# Minibinder replacements against leukocyte cell-derived chemotaxin-2

The target was leukocyte cell-derived chemotaxin-2.

Target sequence: MFSTKALLLAGLISTALAGPWANICAGKSSNEIRTCDRHGCGQYSAQRSQRPHQGVDILCSAGSTVYAPFTGMIVGQEKPYQNKNAINNGVRISGRGFCVKMFYIKPIKYKGPIKKGEKLGTLLPLQKVYPGIQSHVHIENCDSSDPTAYL

Starting binder sequence: AERYERIIERLRNIMARIQEQADKLYDKMMELEDQKKANKDAGDDDDDAADAALDAEIAKLEKKIKALNKRQDRIKNRVYKAFRKLQKAERRAQ

Co-folded model of the target and the binder:
Amino acid sequence: MFSTKALLLAGLISTALAGPWANICAGKSSNEIRTCDRHGCGQYSAQRSQRPHQGVDILCSAGSTVYAPFTGMIVGQEKPYQNKNAINNGVRISGRGFCVKMFYIKPIKYKGPIKKGEKLGTLLPLQKVYPGIQSHVHIENCDSSDPTAYL
Amino acid sequence: AERYERIIERLRNIMARIQEQADKLYDKMMELEDQKKANKDAGDDDDDAADAALDAEIAKLEKKIKALNKRQDRIKNRVYKAFRKLQKAERRAQ
């Protein structure tokens, strides 16, 4: 179907160029990182009670469409919490040198291919669980490394 | 404190190596999905047999990937435990 040239171009795009990932939230012109609120700050390694923040929080209103940041495979459901609550859902996406977990999303599907910028799902209502929080998608690399340079 | 920092780094390196293994399997899986799409777009009447073979190979890869992801998640839990110990050690040094 596609030539080796297309794969090489995709590989070149995945090298350390600033902002290779698509905008994650509908209605946003960029991946804006959550600042600080009563529940903490959104940047990678921000202080938390038990460990540093393992990902980055991208501002996104409840009910907004969430897009895939890169072309890959949805490989399964990822739940951030052991207990049930209104926002306990998400997915793992892997492909083309990237692997992420994305939390607080009701996904359109739990496995299969997805393209960069394609609808992934809708954002769940974080403020029902954390009153006063800046609503966001949590995104983290599967190996817990800092994803900020990709945004 | 330095001991737990080294443990965390070692465990994260293991997670990265697991991810490299998984990445190879994902690349293969994407290739097979592309082949399925090409067969469907061509309207080939032999798609049923070819699709079944492709589906079987994809399922095999999914099983291997699932095992790698579970192992990586177990390592991540060990990283979390090490962070709790590091945080406790840092508080005692203050």

Every structure and binding outcome here was computed, and none was measured.

## Mutant 1: Y80->R and F83->M

On the binder's second helix, Y80 lay against target R51 and Q54, and F83 against target R51 and P52. The mutant was predicted to engage the target far less strongly than the starting design, which remained the working design.

R80 kept contact with target R51 but brought like charges together, while M83 only grazed the surface. Losing both aromatic rings probably loosened the packing on this loop, though their effects were not separated.

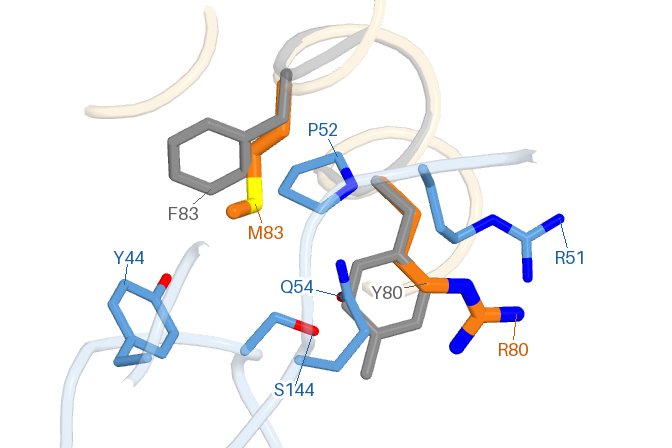
Y80->R and F83->M near target R51, P52 and Q54, with the old binder overlaid on the new pose (old side chains gray, new orange, target residues blue). Here and below, any dashes link polar atoms that lie close in one sampled model; the text counts only contacts that most of the models share.

## Mutant 2: Q19->L and Y26->W

On the first helix, Q19 touched target C99, and Y26 rested on target V75 and S94. The working design was by far the better predicted binder of the two, and was kept.

The mutant had no reliable placement on the target. Tryptophan may have been too bulky, or leucine a poor substitute for a polar amide.

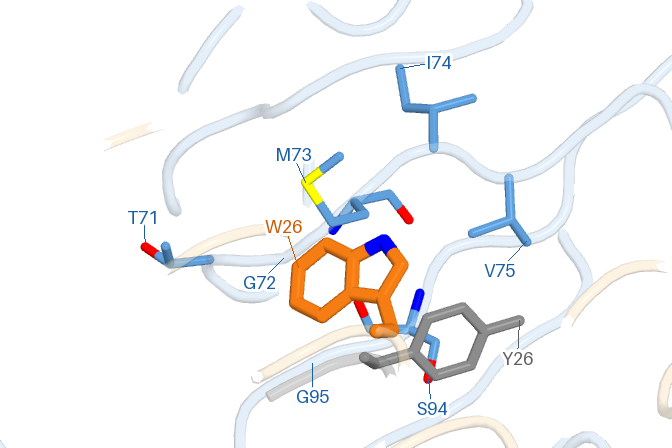
Y26->W near target M73, V75 and S94, with the mutant overlaid on the earlier pose.

## Mutant 3: Y80->K

This replacement removed only the binder ring lying against target R51 and Q54. It greatly weakened predicted binding and was dropped.

No dependable pose emerged to explain the loss. In this sequence, lysine apparently could not make up for the tyrosine's packing.

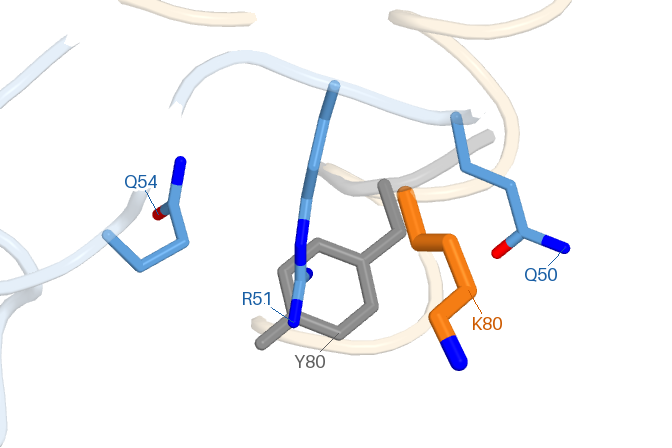
Y80->K beside target Q50, R51 and Q54.

## Mutant 4: N69->G and R84->I

On the second helix, N69 lay along target R92 and hydrogen-bonded to it, while R84 brushed target Q50. With both replacements, the modelled complex appeared far less stable, so the working design stood.

The pose was too uncertain to read. Glycine offers no side chain and tends to destabilize helices, making it a plausible cause, but isoleucine could also have contributed.

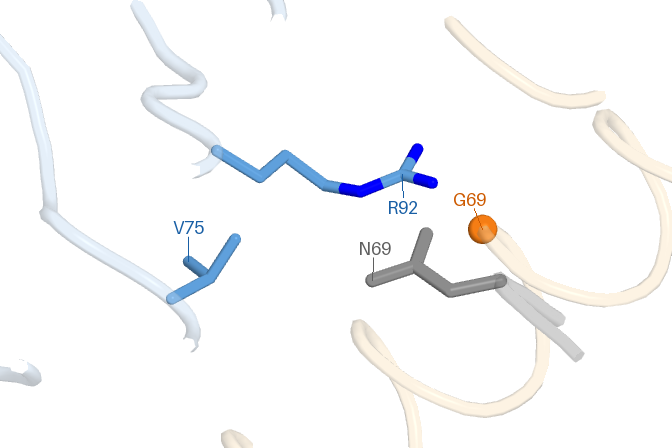
N69->G near target V75 and R92.

## Mutant 5: K70->R and K76->Q

Binder K70 had no consistent target contact. K76, also on the second helix, formed a salt bridge with target E140 but sat close to the positive target K101. Together the replacements improved predicted binding, and the mutant became the working design.

R70 made no lasting contact either, whereas Q76 hydrogen-bonded to target K101, E140 and S144. A neutral amide can both donate and accept hydrogen bonds, so it probably suited this mixed-charge patch while relieving repulsion. It was not tested without R70.

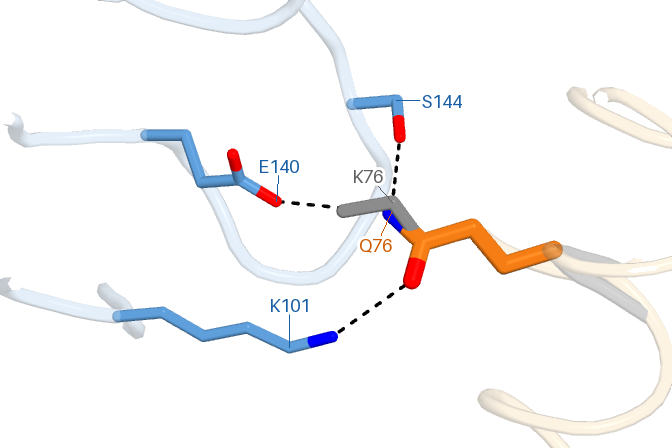
K76->Q among target K101, E140 and S144.

## Mutant 6: D27->E and K37->R

Binder D27 and K37, on the first helix, only skimmed target R96 and K115, respectively. The mutant complex was expected to be about as stable as before, and neither replacement was kept.

The longer E27 reached the backbone of target R96 with a hydrogen bond, while R37 found no regular partner. Both sites probably lay too near the edge of the interface to matter much.

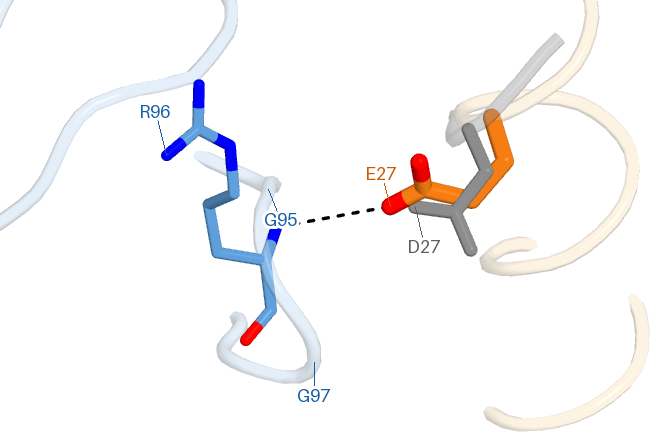
D27->E beside target G95, R96 and G97.

## Mutant 7: E33->Q and Q72->N

First-helix E33 rested on target M73 and P113. Second-helix Q72 hydrogen-bonded to target R92 and touched target C142. The mutant was predicted to bind much less strongly than the working design and was set aside.

It yielded no trustworthy pose. Asparagine may have been too short to reach target R92, or the lost charge at binder position 33 may have mattered.

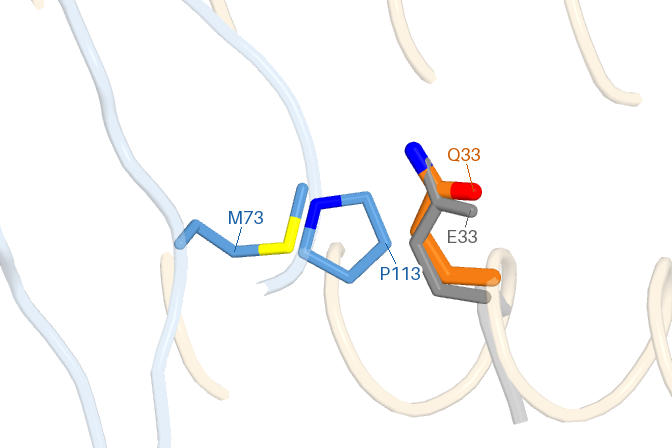
E33->Q near target M73 and P113.

## Mutant 8: M29->A and Q76->L

Binder M29, on the first helix, leaned on target M73, and Q76 hydrogen-bonded to target K101, E140 and S144. Neither the mutant nor the working design was the clearly better predicted binder, so the working design stayed.

A29 scarcely reached target M73, and L76 traded the hydrogen bonds for packing against target D143. Binder R12 gained hydrogen bonds to target Y44 and the backbone of D143 and S144, perhaps offsetting the losses. The amide at position 76 thus seemed dispensable here.

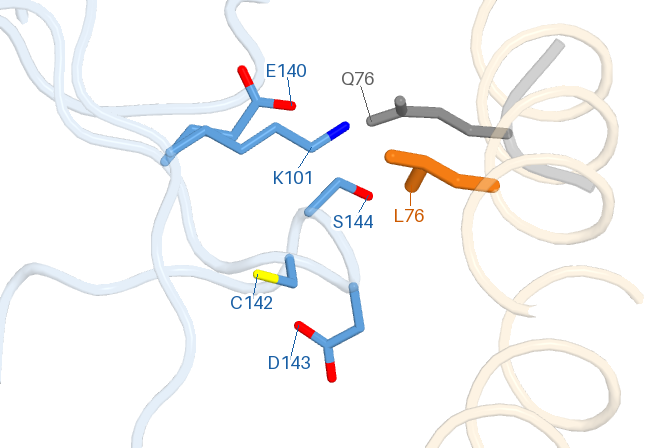
Q76->L near target K101, E140, D143 and S144.

## Mutant 9: Y80->K

Binder Y80 still lay against target R51 and Q54. The replacement from mutant 3, now made alongside R70 and Q76, strengthened predicted binding and entered the working design.

K80 preserved that packing and added a salt bridge to target E140, despite the nearby positive charge of target R51. In mutant 3, binder K76 had still been present, one helical turn away. Its removal plausibly freed target E140 for K80 and eased the crowding of positive charges, which would explain the opposite outcomes.

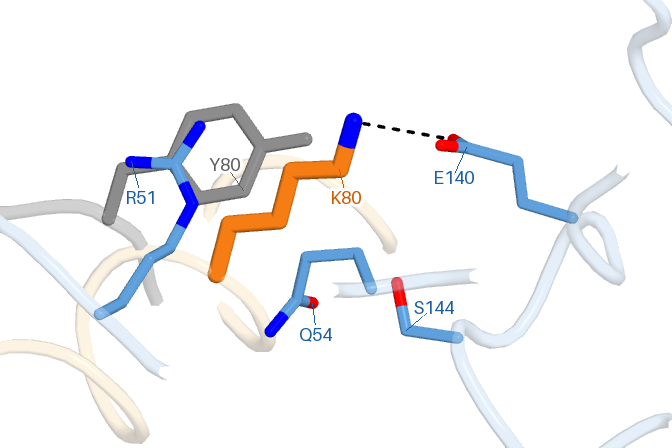
Y80->K near target R51, Q54, E140 and S144.

## Mutant 10: D27->E and Q87->H

Binder D27 now had no persistent contact. Q87, late in the second helix, hydrogen-bonded to the backbone of target R48, S49 and Q50 and lay against R51 and P52. The modelled mutant complex appeared much less stable and was discarded.

E27 again bonded to the backbone of target R96, but H87 merely brushed target S49. Binder R12 also lost contacts with target D143 and S144. Since D27->E had been tolerated in mutant 6, histidine was the likelier cause, its rigid ring perhaps unable to follow the loop backbone.

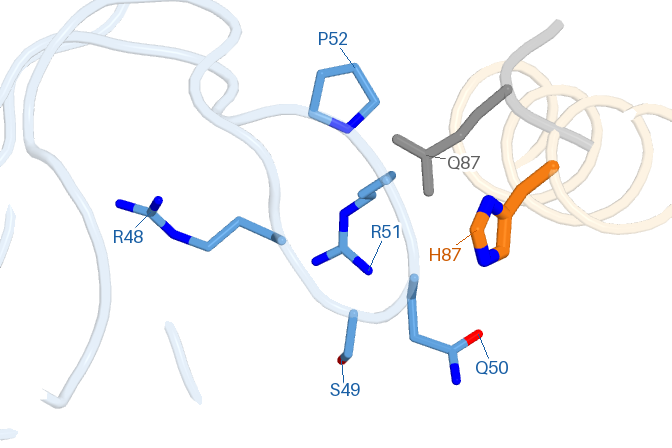
Q87->H beside the target loop from R48 to P52.

## Mutant 11: K80->L and R84->Y

Binder K80 paired with target E140 and touched R51 and Q54, while R84 grazed target Q50 and R51. The replacements severely impaired predicted binding and were not retained.

L80 kept the packing and Y84 settled on target Q50, but the salt bridge vanished. Binder Q76 and Q87 also lost hydrogen bonds to the target backbone. Packing probably could not repay these polar losses, although neither replacement was isolated.

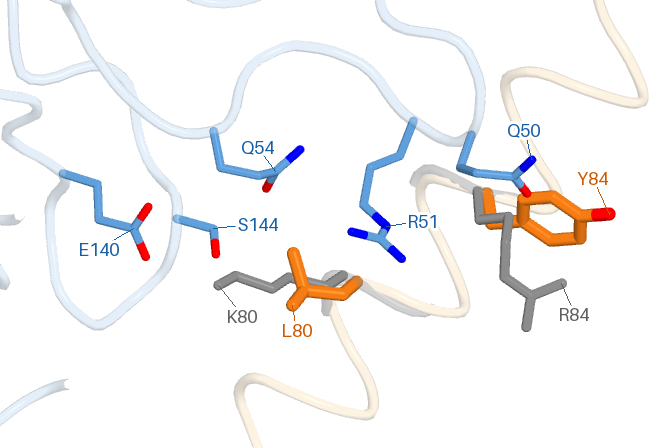
K80->L and R84->Y near target Q50, R51, Q54 and E140.

## Mutant 12: E62->K and Q87->N

Second-helix E62 formed a salt bridge with target K111, and binder Q87 held the target loop from R48 to P52. With both replaced, the complex was expected to stay about as stable, and the working design was unchanged.

K62 had no steady partner, suggesting that the salt bridge contributed little. N87 kept a hydrogen bond to the backbone of target Q50 and the packing on R51 and P52. A shorter amide apparently preserved enough of what histidine had lost.

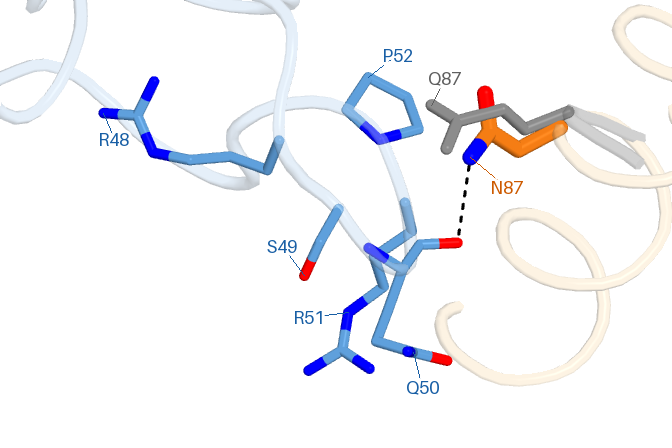
Q87->N beside the target loop from R48 to P52.

## Mutant 13: Q76->F

Binder Q76 hydrogen-bonded to target K101, E140 and S144 and to the backbone of N141 and C142. The mutant was predicted to engage the target far more weakly, so glutamine stayed.

F76 pressed against target Q54, E140 and S144 without those bonds, and binder R12 lost its hold on target D143. Leucine had been tolerated in mutant 8, albeit in a different background, so the ring's bulk among polar groups probably mattered beyond the lost bonds.

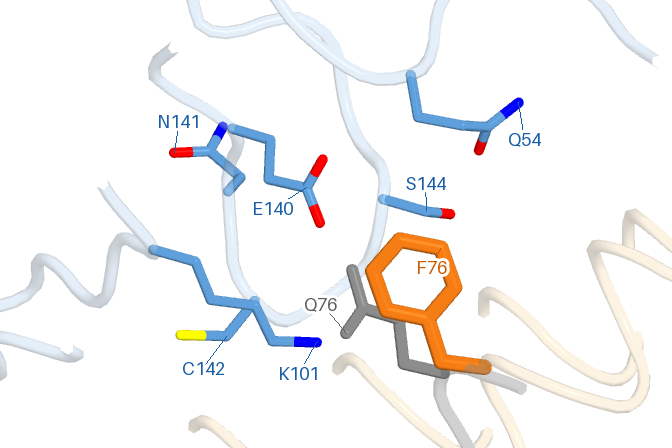
Q76->F near target Q54, K101, E140 and S144.

## Mutant 14: N77->R

Binder N77, on the second helix, had no regular contact with the target. Predicted binding favored neither design, and the replacement was left out.

Arginine found no partner either, so this position probably lay outside the binding face.

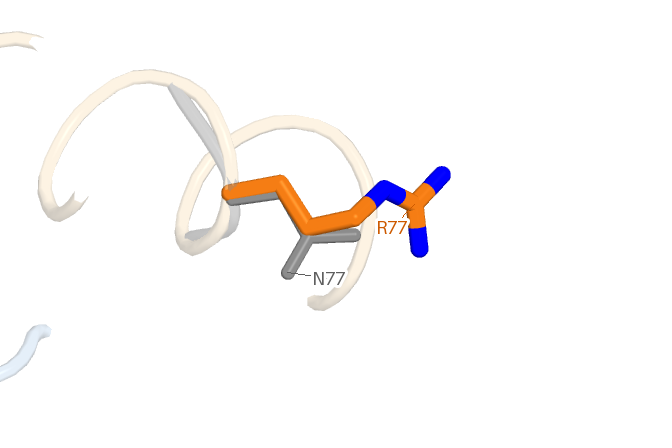
N77->R, with no target residue close enough to draw.

## Mutant 15: I65->H and V79->I

On the second helix, I65 barely reached target V75, and V79 barely reached target D143 and S144. The pair strengthened predicted binding, and the mutant became the working design.

H65 lay against target M73 and V75, and I79 against target D143. Binder Y26 shifted from target V75 and S94 toward G72, and binder M30 moved onto target P113. Both new side chains plausibly filled gaps, but the gain could not be assigned to either alone.

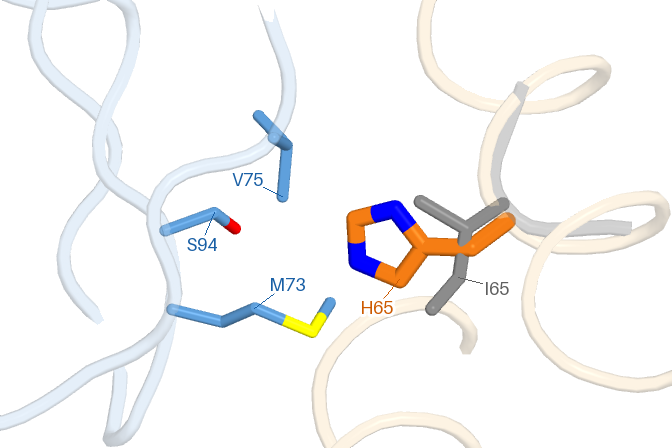
I65->H near target M73, V75 and S94.

## Mutant 16: D23->E and E62->R

First-helix D23 hydrogen-bonded to the backbone of target R96 and G97 and rested on R96. Binder E62 paired with target K111. The computed mutant complex appeared far less stable, and the working design was retained.

No credible pose was found. Charge reversal at position 62 had been tolerated in mutant 12, so suspicion fell on E23, which may have overreached a site suited to aspartate. An effect specific to arginine remained possible.

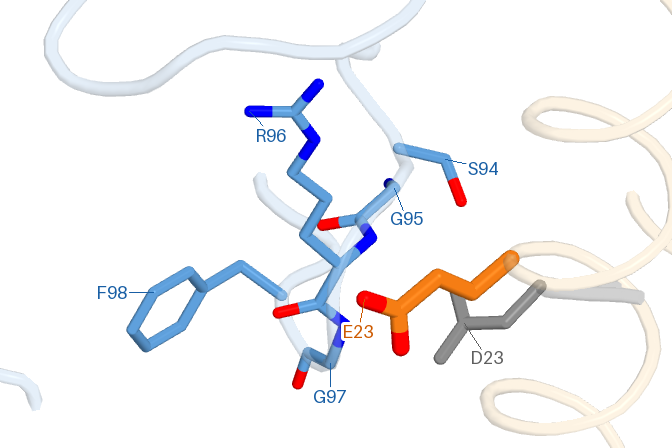
D23->E near target R96 and G97, with the mutant overlaid on the earlier pose.

## Mutant 17: D27->E and K66->Q

Neither first-helix D27 nor second-helix K66 touched the target consistently. The replacements had essentially no effect on predicted binding and were not adopted.

E27 only skimmed target R96 and Q66 gained no stable contact, as would be expected of peripheral positions.

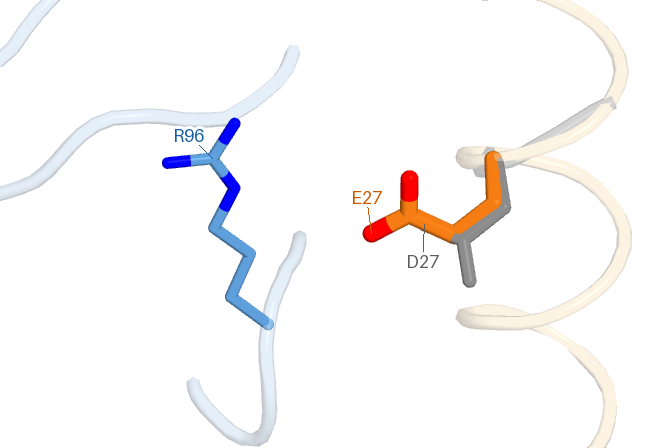
D27->E beside target R96.

## The final design

The best design was mutant 15, carrying I65->H, K70->R, K76->Q, V79->I and Y80->K. Its interface was modelled with confidence, and its predicted binding was far better than that of the starting design.

Final binder sequence: AERYERIIERLRNIMARIQEQADKLYDKMMELEDQKKANKDAGDDDDDAADAALDAEIAKLEKKHKALNRRQDRIQNRIKKAFRKLQKAERRAQ

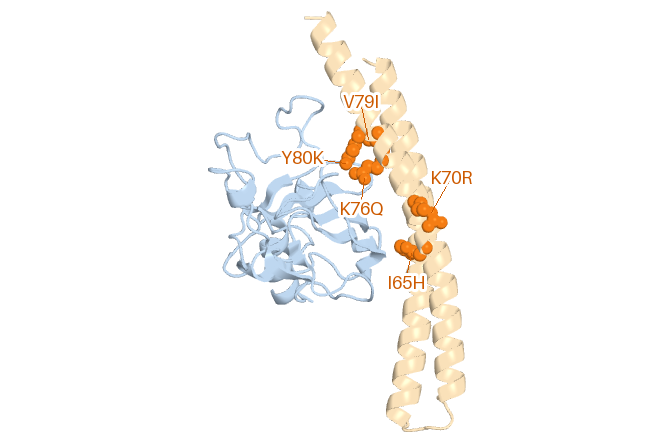
The final complex, with the target pale blue, the binder pale orange and side chains that differ from the start as orange spheres.

## What the predictions favor against this target

At the mixed-charge patch around target K101 and E140, the predictions favor a neutral amide at binder position 76 and lysine at 80. That lysine helped only after K70->R and K76->Q, so the positions are best designed together. Binder Q72 and D73 supplied polar partners for target R92, with D73 also pairing with K101.

The target loop from R48 to P52 suited an amide at binder position 87, with F83 packed alongside. Target M73 and V75 offered a nonpolar surface, covered by binder Y26, M29 and H65. Binder M15 and I79 packed against target D143, and R12 bonded to its backbone. The short D23 side chain held the backbone of target R96 and G97.

The predictions most clearly disfavor phenylalanine at binder position 76, and lysine at 80 in the starting background. Evidence from paired replacements also argues against histidine at 87, leucine at 80, glycine at 69, tryptophan at 26, a longer acid at 23, a shorter amide at 72, and removing both rings at 80 and 83. The replacements tried at binder positions 27, 37, 66 and 77 offered no clear predicted gain.